Side-chain substitutions in a minibinder against GD13993

The target was GD13993 from the melanogaster subgroup, possibly a single domain of the protein: MPTFEEIVEKAKNFKNLPSKEEFLEFYGYYKQATVGDCNIEEPEDEEKKARYNAWKSKAGLTAEDAKAYYIEVYKKYAPQYE

The starting design was a 76-residue minibinder: QSSLSAKEQLYEMAMRTLNNAIWTLRMNDPDVEVAKAEAAASGGGKKKIKAVKAKKEELERRARFAIALIRYLKNN

The site combined a target loop, running from Phe14 to Pro18, with a helical surface bearing the aromatic residues Phe23, Phe26, Tyr27 and Tyr30. Nearby lay the target's positively charged Lys31, Lys48 and Arg51. The binder's first helix set Trp23 and Met27 against the aromatic patch, while its Arg16, Asn19 and Asn20 hydrogen bonded to the target backbone between Lys12 and Lys15. Further along, binder Asp29 and Asp31 formed salt bridges with the positive residues.

All structures and binding outcomes here were computed, and none was tested by experiment. Each mutant was made from, and compared with, the running best, which at first was the starting design.

The binder carrying M27Q and N28H was predicted to fall far short of the running best. Binder Met27 had rested against target Phe23, Phe26, Tyr27 and Tyr30, whereas Asn28 only grazed target Lys31. The mutant had no reliable docked position, so its contacts could not be read. A polar amide among aromatic rings was the likelier problem, although this pair could not separate the two effects.

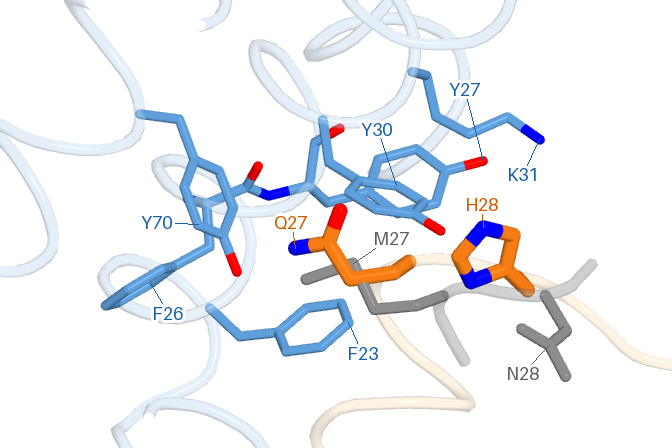
M27Q and N28H overlaid on the earlier pose, with old side chains in gray, new ones in orange, and target residues including Phe23, Phe26, Tyr27, Tyr30 and Lys31 in blue. The close-ups each come from a single predicted structure, whose polar contacts are dashed; some don't hold up in repeat predictions, and the text doesn't count them.

With N19F and W23I, predicted engagement with the target faded sharply. Binder Asn19 had hydrogen bonded to the backbone of target Phe14 and Lys15, and Trp23 had spread across target Ala11, Lys12, Phe14, Pro18, Phe23 and Phe26. No dependable complex emerged. Phenylalanine cannot replace the amide's hydrogen bonds, and isoleucine is much smaller than tryptophan, so either loss could have been responsible.

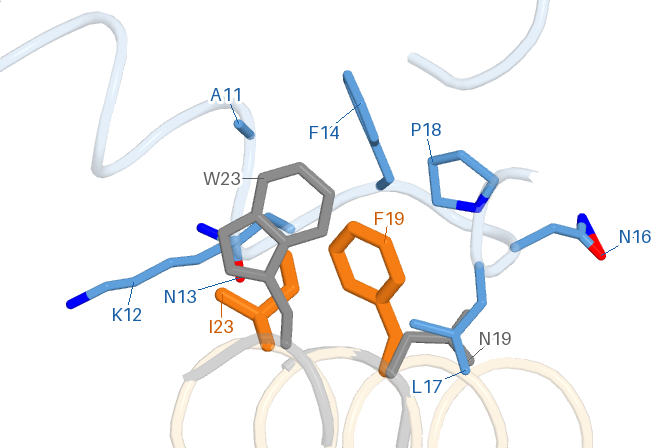
N19F and W23I overlaid on the earlier pose, near target Ala11, Lys12, Phe14, Leu17 and Pro18.

For N19K with R26N, predicted affinity was higher, and this mutant became the running best. Binder Lys19 kept the hydrogen bond to the backbone of target Lys15, gave up the one to Phe14 and added one to Asn16. Binder Asn26 touched target Phe23, as the arginine had, and also hydrogen bonded to Arg51. Removing a positive charge near that arginine may have helped, as may the lysine's reach along the loop, but neither substitution was tried alone. The gain came despite two lost salt bridges, from binder Asp29 and Asp31.

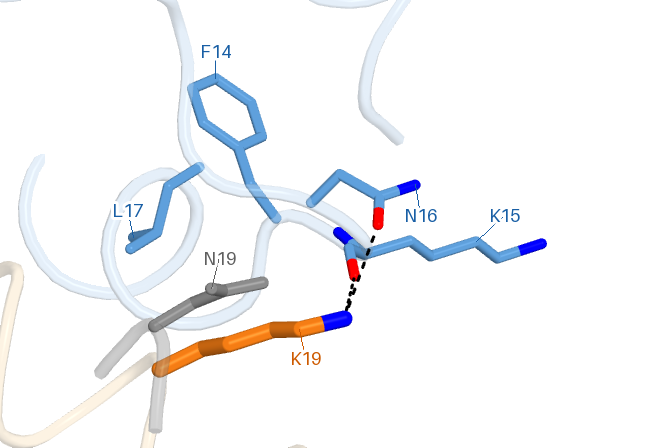
N19K beside target Phe14, Lys15, Asn16 and Leu17.

There was reason to expect that K19I made binding much weaker. It removed the binder's hydrogen bonds from this position to target Lys15 and Asn16, and the mutant could not be placed with confidence. Since asparagine and lysine had both been accommodated, while isoleucine and the earlier phenylalanine mutant fared badly, the loop seemed to need a hydrogen bond donor here.

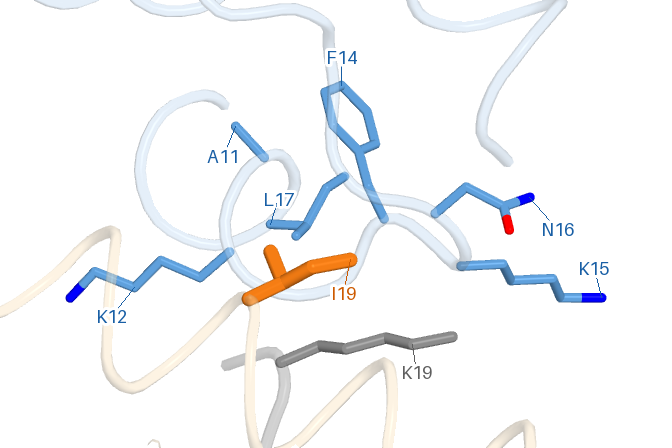
K19I near target Phe14, Lys15, Asn16 and Leu17.

The binder carrying E33M and K36E was predicted to match the running best, and was not kept. In the binder's second helix, Met33 lost the glutamate's salt bridge to target Lys31, but Glu36 formed one in its place. Glu36 also touched target Val35 and Trp55 and hydrogen bonded through its backbone to Asn39. In effect the salt bridge had moved one helical turn, which may explain the even result.

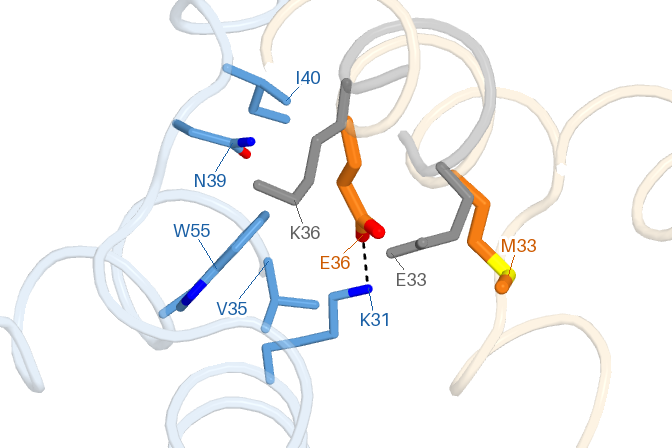
E33M and K36E near target Lys31, Val35, Asn39, Ile40 and Trp55.

The T24N mutant's predicted engagement dropped steeply. Binder residue 24 lay against target Lys12 both as threonine and as asparagine. Elsewhere, binder Asn26 lost its hydrogen bond to target Arg51, and Lys36 its contact with target Val35. These modest changes did not account for so large a fall.

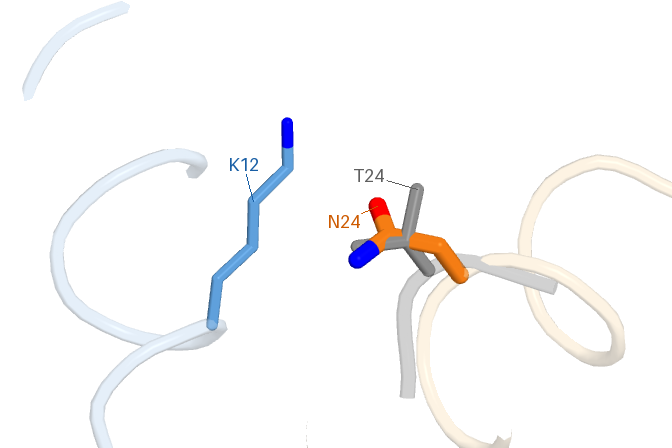
T24N beside target Lys12.

For T24Q, computed affinity was higher, and the substitution joined the running best. Gln24 also lay against target Lys12. Binder Trp23 regained an earlier contact with target Phe14, while Asp29 gained a salt bridge to target Lys48 and now used its backbone to bond to Tyr27. Binder Val32 left target Ile40. Glutamine is only one methylene longer than asparagine, but it favors a helix more than asparagine or threonine does, so it may have steadied the helix carrying Trp23 and Met27.

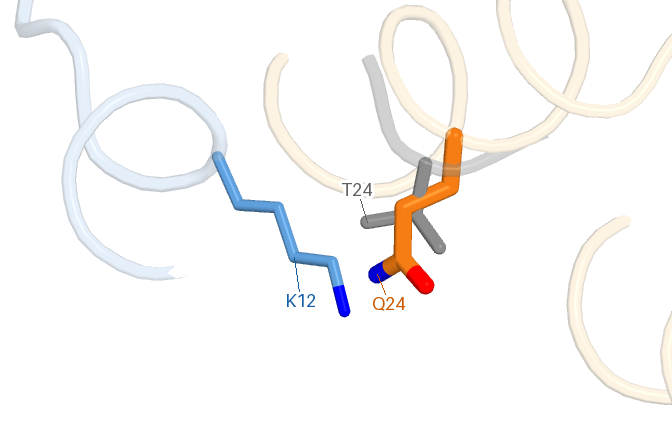
T24Q beside target Lys12.

D29A with D31Y was expected to make binding far weaker. Binder Asp29 had paired with target Lys48 and Arg51, and Asp31 with target Lys31. The mutant removed both negative charges facing this positive patch and gave no trustworthy pose. Lost charge pairing was a plausible cause, though the tyrosine's bulk could also have mattered.

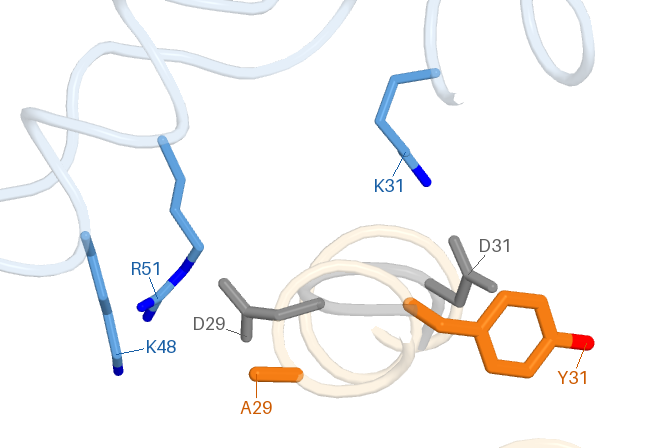
D29A and D31Y near target Lys31, Lys48 and Arg51.

The binder carrying K47A was predicted to underperform the running best. Position 47, in the binder's third helix, had no lasting contact with the target before or after. Nevertheless, binder Asp29 lost its salt bridge to target Lys48 while gaining contact with Arg51, and Pro30 came away from target Ile40. Any effect was presumably indirect, and the contacts did not reveal how it arose.

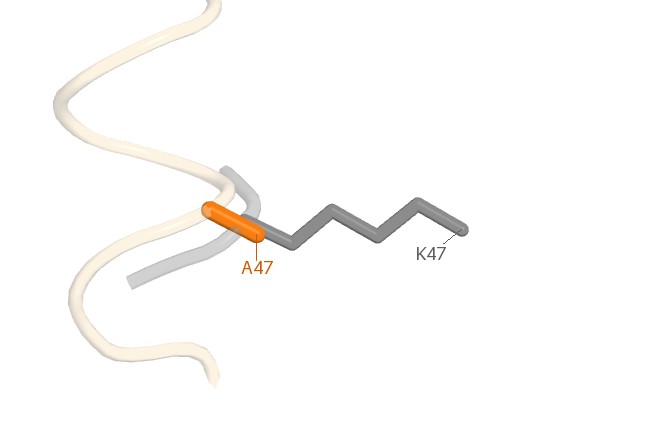
K47A, with no target residue close enough to be drawn.

With R16N and W23V, modelled engagement fell away sharply, leaving no credible complex. Binder Arg16 had hydrogen bonded to the backbone of target Asn13, and Trp23 had bridged the target's loop and aromatic patch. A small valine probably left much of that surface uncovered, although the shorter side chain at position 16 may have contributed.

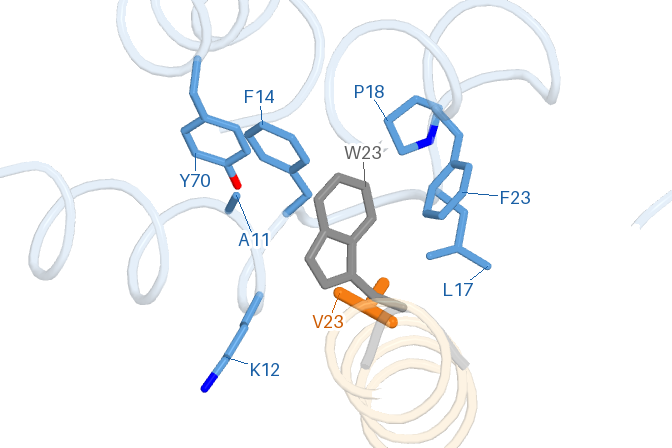
W23V overlaid on the earlier pose, near target Ala11, Lys12, Phe14, Leu17, Pro18 and Phe23.

For M27Q alone, predicted affinity was far lower, and again no pose was reliable. This isolated a substitution previously paired with N28H, and showed that it was damaging by itself. Glutamine is about as long as methionine, so the likely cause was polarity: burying an amide against target Phe23, Phe26, Tyr27 and Tyr30 would cost it its hydrogen bonds to water.

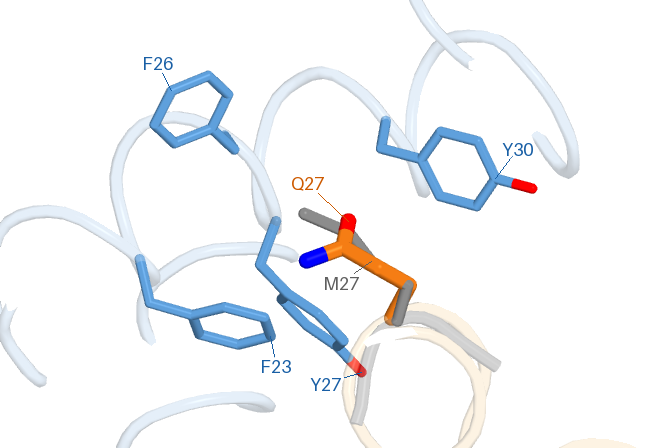
M27Q overlaid on the earlier pose, among target Phe23, Phe26, Tyr27 and Tyr30.

There was reason to expect that P30G with A37K made binding stronger, and both entered the running best. Binder Pro30 had leaned on target Ile40 and Trp55, whereas Gly30 only brushed Tyr27, Lys31 and Ile40. Binder Lys37 made glancing contact with target Asn39, Ile40 and Glu41, where alanine had just reached Asn39. Binder Asp29 added a backbone hydrogen bond to target Lys31 and settled against Lys48 and Arg51, though it lost the Lys48 salt bridge. Glycine may have let the binder's loop reseat, and lysine may have complemented Glu41, but the credit could not be divided.

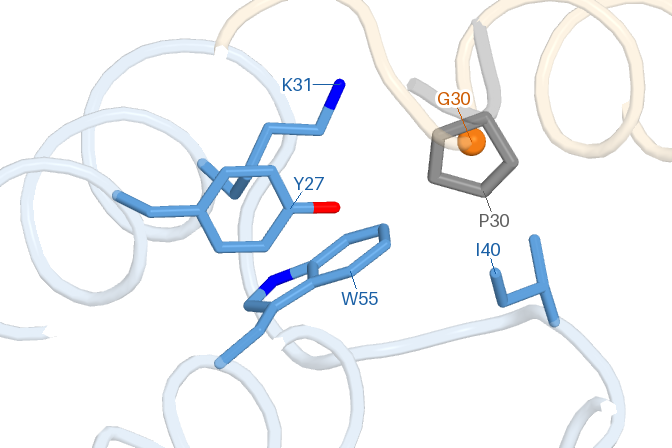
P30G near target Tyr27, Lys31, Ile40 and Trp55.

The binder carrying N26L was predicted to perform about as well as the running best, which stayed unchanged. Leu26 kept the contact with target Phe23 but lost the hydrogen bond to Arg51. That bond was apparently dispensable, or else a more hydrophobic contact with the ring made up for it.

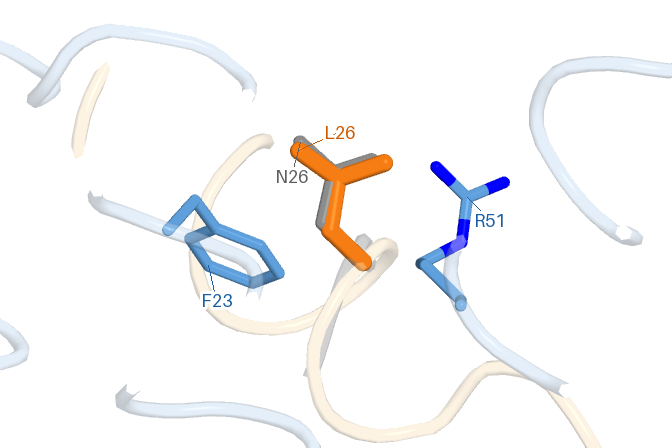
N26L near target Phe23 and Arg51.

With R16Q and M27F, predicted engagement faded. Binder Arg16 by now only skimmed target Asn13 and Lys15, and Gln16 made a hydrogen bond to the backbone of Phe14. Binder Phe27 met the same aromatic residues as methionine had. The contacts thus offered no clear explanation. A rigid ring may have fitted less well than a flexible chain, but R16Q could not be excluded.

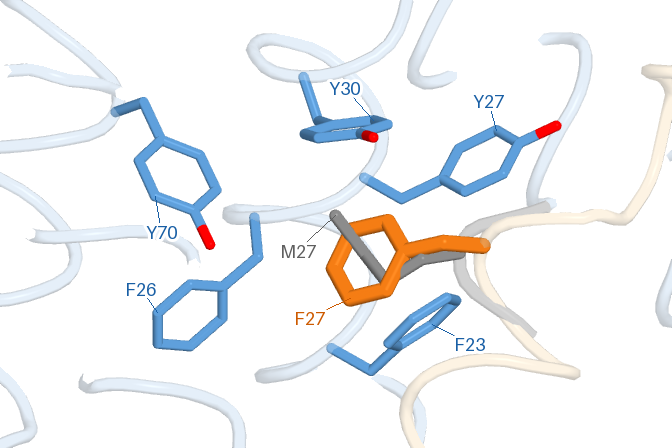
M27F among target Phe23, Phe26, Tyr27, Tyr30 and Tyr70.

For I22A with M27V, computed affinity was much lower, and the binder found no convincing position. Binder Ile22 had covered target Leu17, and Met27 had reached into the aromatic patch. Both replacements were nonpolar but smaller, which suggested that hydrophobicity was not enough without sufficient reach at one or both positions.

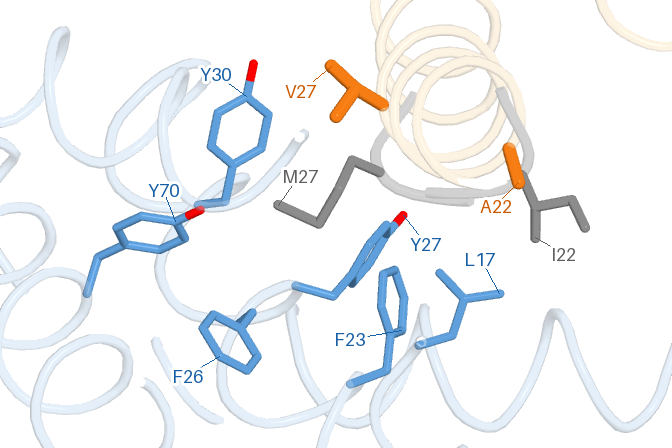
I22A and M27V overlaid on the earlier pose, near target Leu17, Phe23, Phe26, Tyr27 and Tyr30.

R16V with M27I was expected to weaken binding greatly, and its pose was likewise uncertain. Binder Arg16 had contributed little direct contact, so suspicion fell mainly on position 27. Isoleucine is close to methionine in size but branches next to the backbone, and may not have extended as far among the target's rings. The pairing left that unproven.

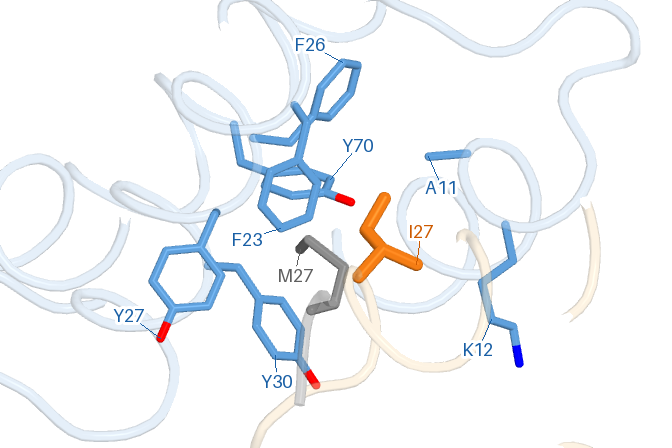
M27I near target Phe23, Phe26, Tyr27, Tyr30 and Tyr70.

The binder carrying D31K was predicted to do far worse than the running best, with no well-defined complex. Binder Asp31 had formed a salt bridge with the target's Lys31. Reversing the charge would set one lysine against another, probably turning attraction into repulsion.

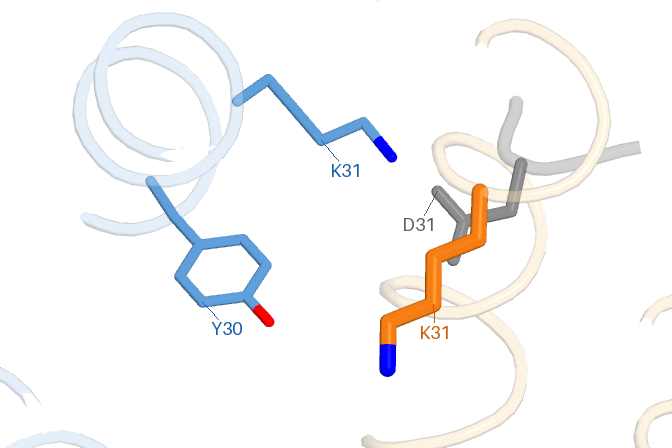
D31K overlaid on the earlier pose, near target Tyr30 and Lys31.

With I22V and D31N, predicted engagement remained steady, and neither was carried forward. Binder Val22 still touched target Leu17, and Asn31 replaced the salt bridge to target Lys31 with a hydrogen bond. Set beside D31K, this suggested that position 31 needed a compatible partner for the lysine, though not necessarily a charged one.

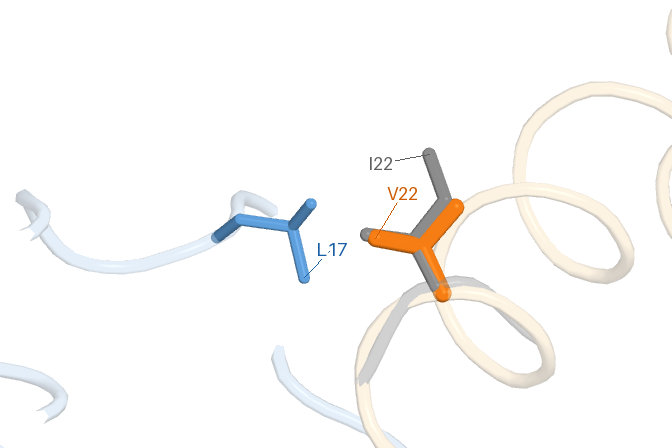
I22V beside target Leu17.

For K19N with W23F, predicted affinity was lower. Binder Asn19 kept the hydrogen bond to the backbone of target Lys15 but lost the one to Asn16. The binder's new phenylalanine retained target Ala11, Lys12, Pro18 and Phe23, but no longer reached Phe14, Leu17 or Phe26. The smaller ring seemed to preserve the pose while covering less surface, and either substitution could have caused the decline.

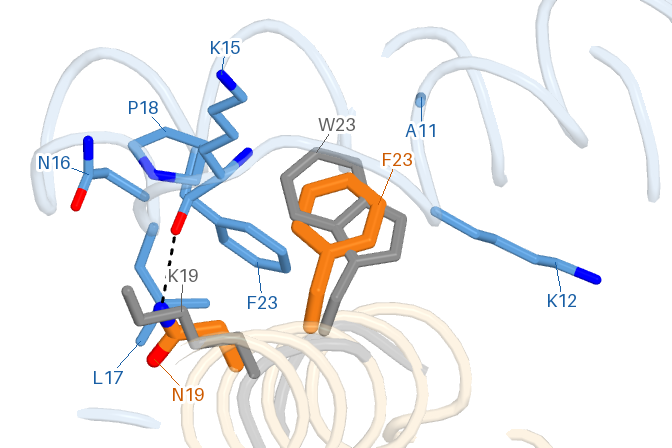
K19N and W23F near target Ala11, Lys12, Lys15, Asn16, Leu17, Pro18 and Phe23.

The overall best design carried N19K, T24Q, R26N, P30G and A37K. It had a confidently modelled interface and was predicted to bind far better than the starting design: QSSLSAKEQLYEMAMRTLKNAIWQLNMNDGDVEVAKKEAAASGGGKKKIKAVKAKKEELERRARFAIALIRYLKNN

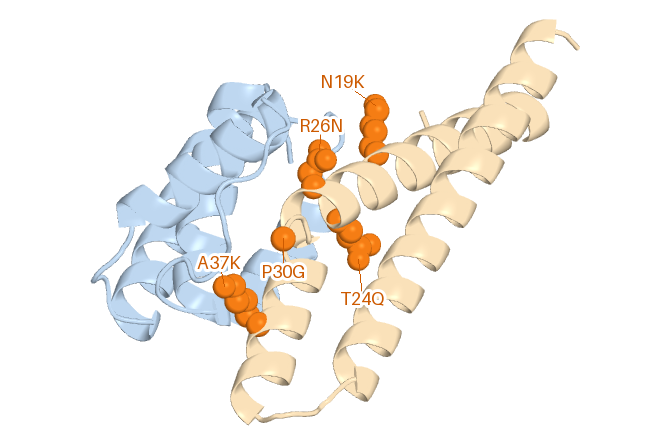
The whole final complex, with the target in pale blue, the binder in pale orange and side chains that differ from the start as orange spheres.

The predictions favored an interface built on two hydrophobic binder residues: a broad tryptophan at position 23, spanning the target's loop and aromatic patch, and a flexible methionine at 27. Glutamine at 27 was costly by itself, and every other replacement at either position appeared in a poorer mutant. Along the target's loop, they favored a hydrogen bond donor such as lysine at binder position 19, with Asn20 bonding to the backbone of target Lys12 and isoleucine or valine at 22 covering target Leu17. Glutamine was preferred at 24, while 26 accepted asparagine or leucine.

Facing target Lys31, Lys48 and Arg51, the predictions favored keeping binder Asp29, with aspartate or asparagine at 31 and the combination of Gly30 and Lys37. They argued against a nonpolar residue at 19, asparagine at 24, lysine at 31 and removing both aspartates together, and against assuming that a residue away from the interface, such as binder Lys47, could be changed at no cost.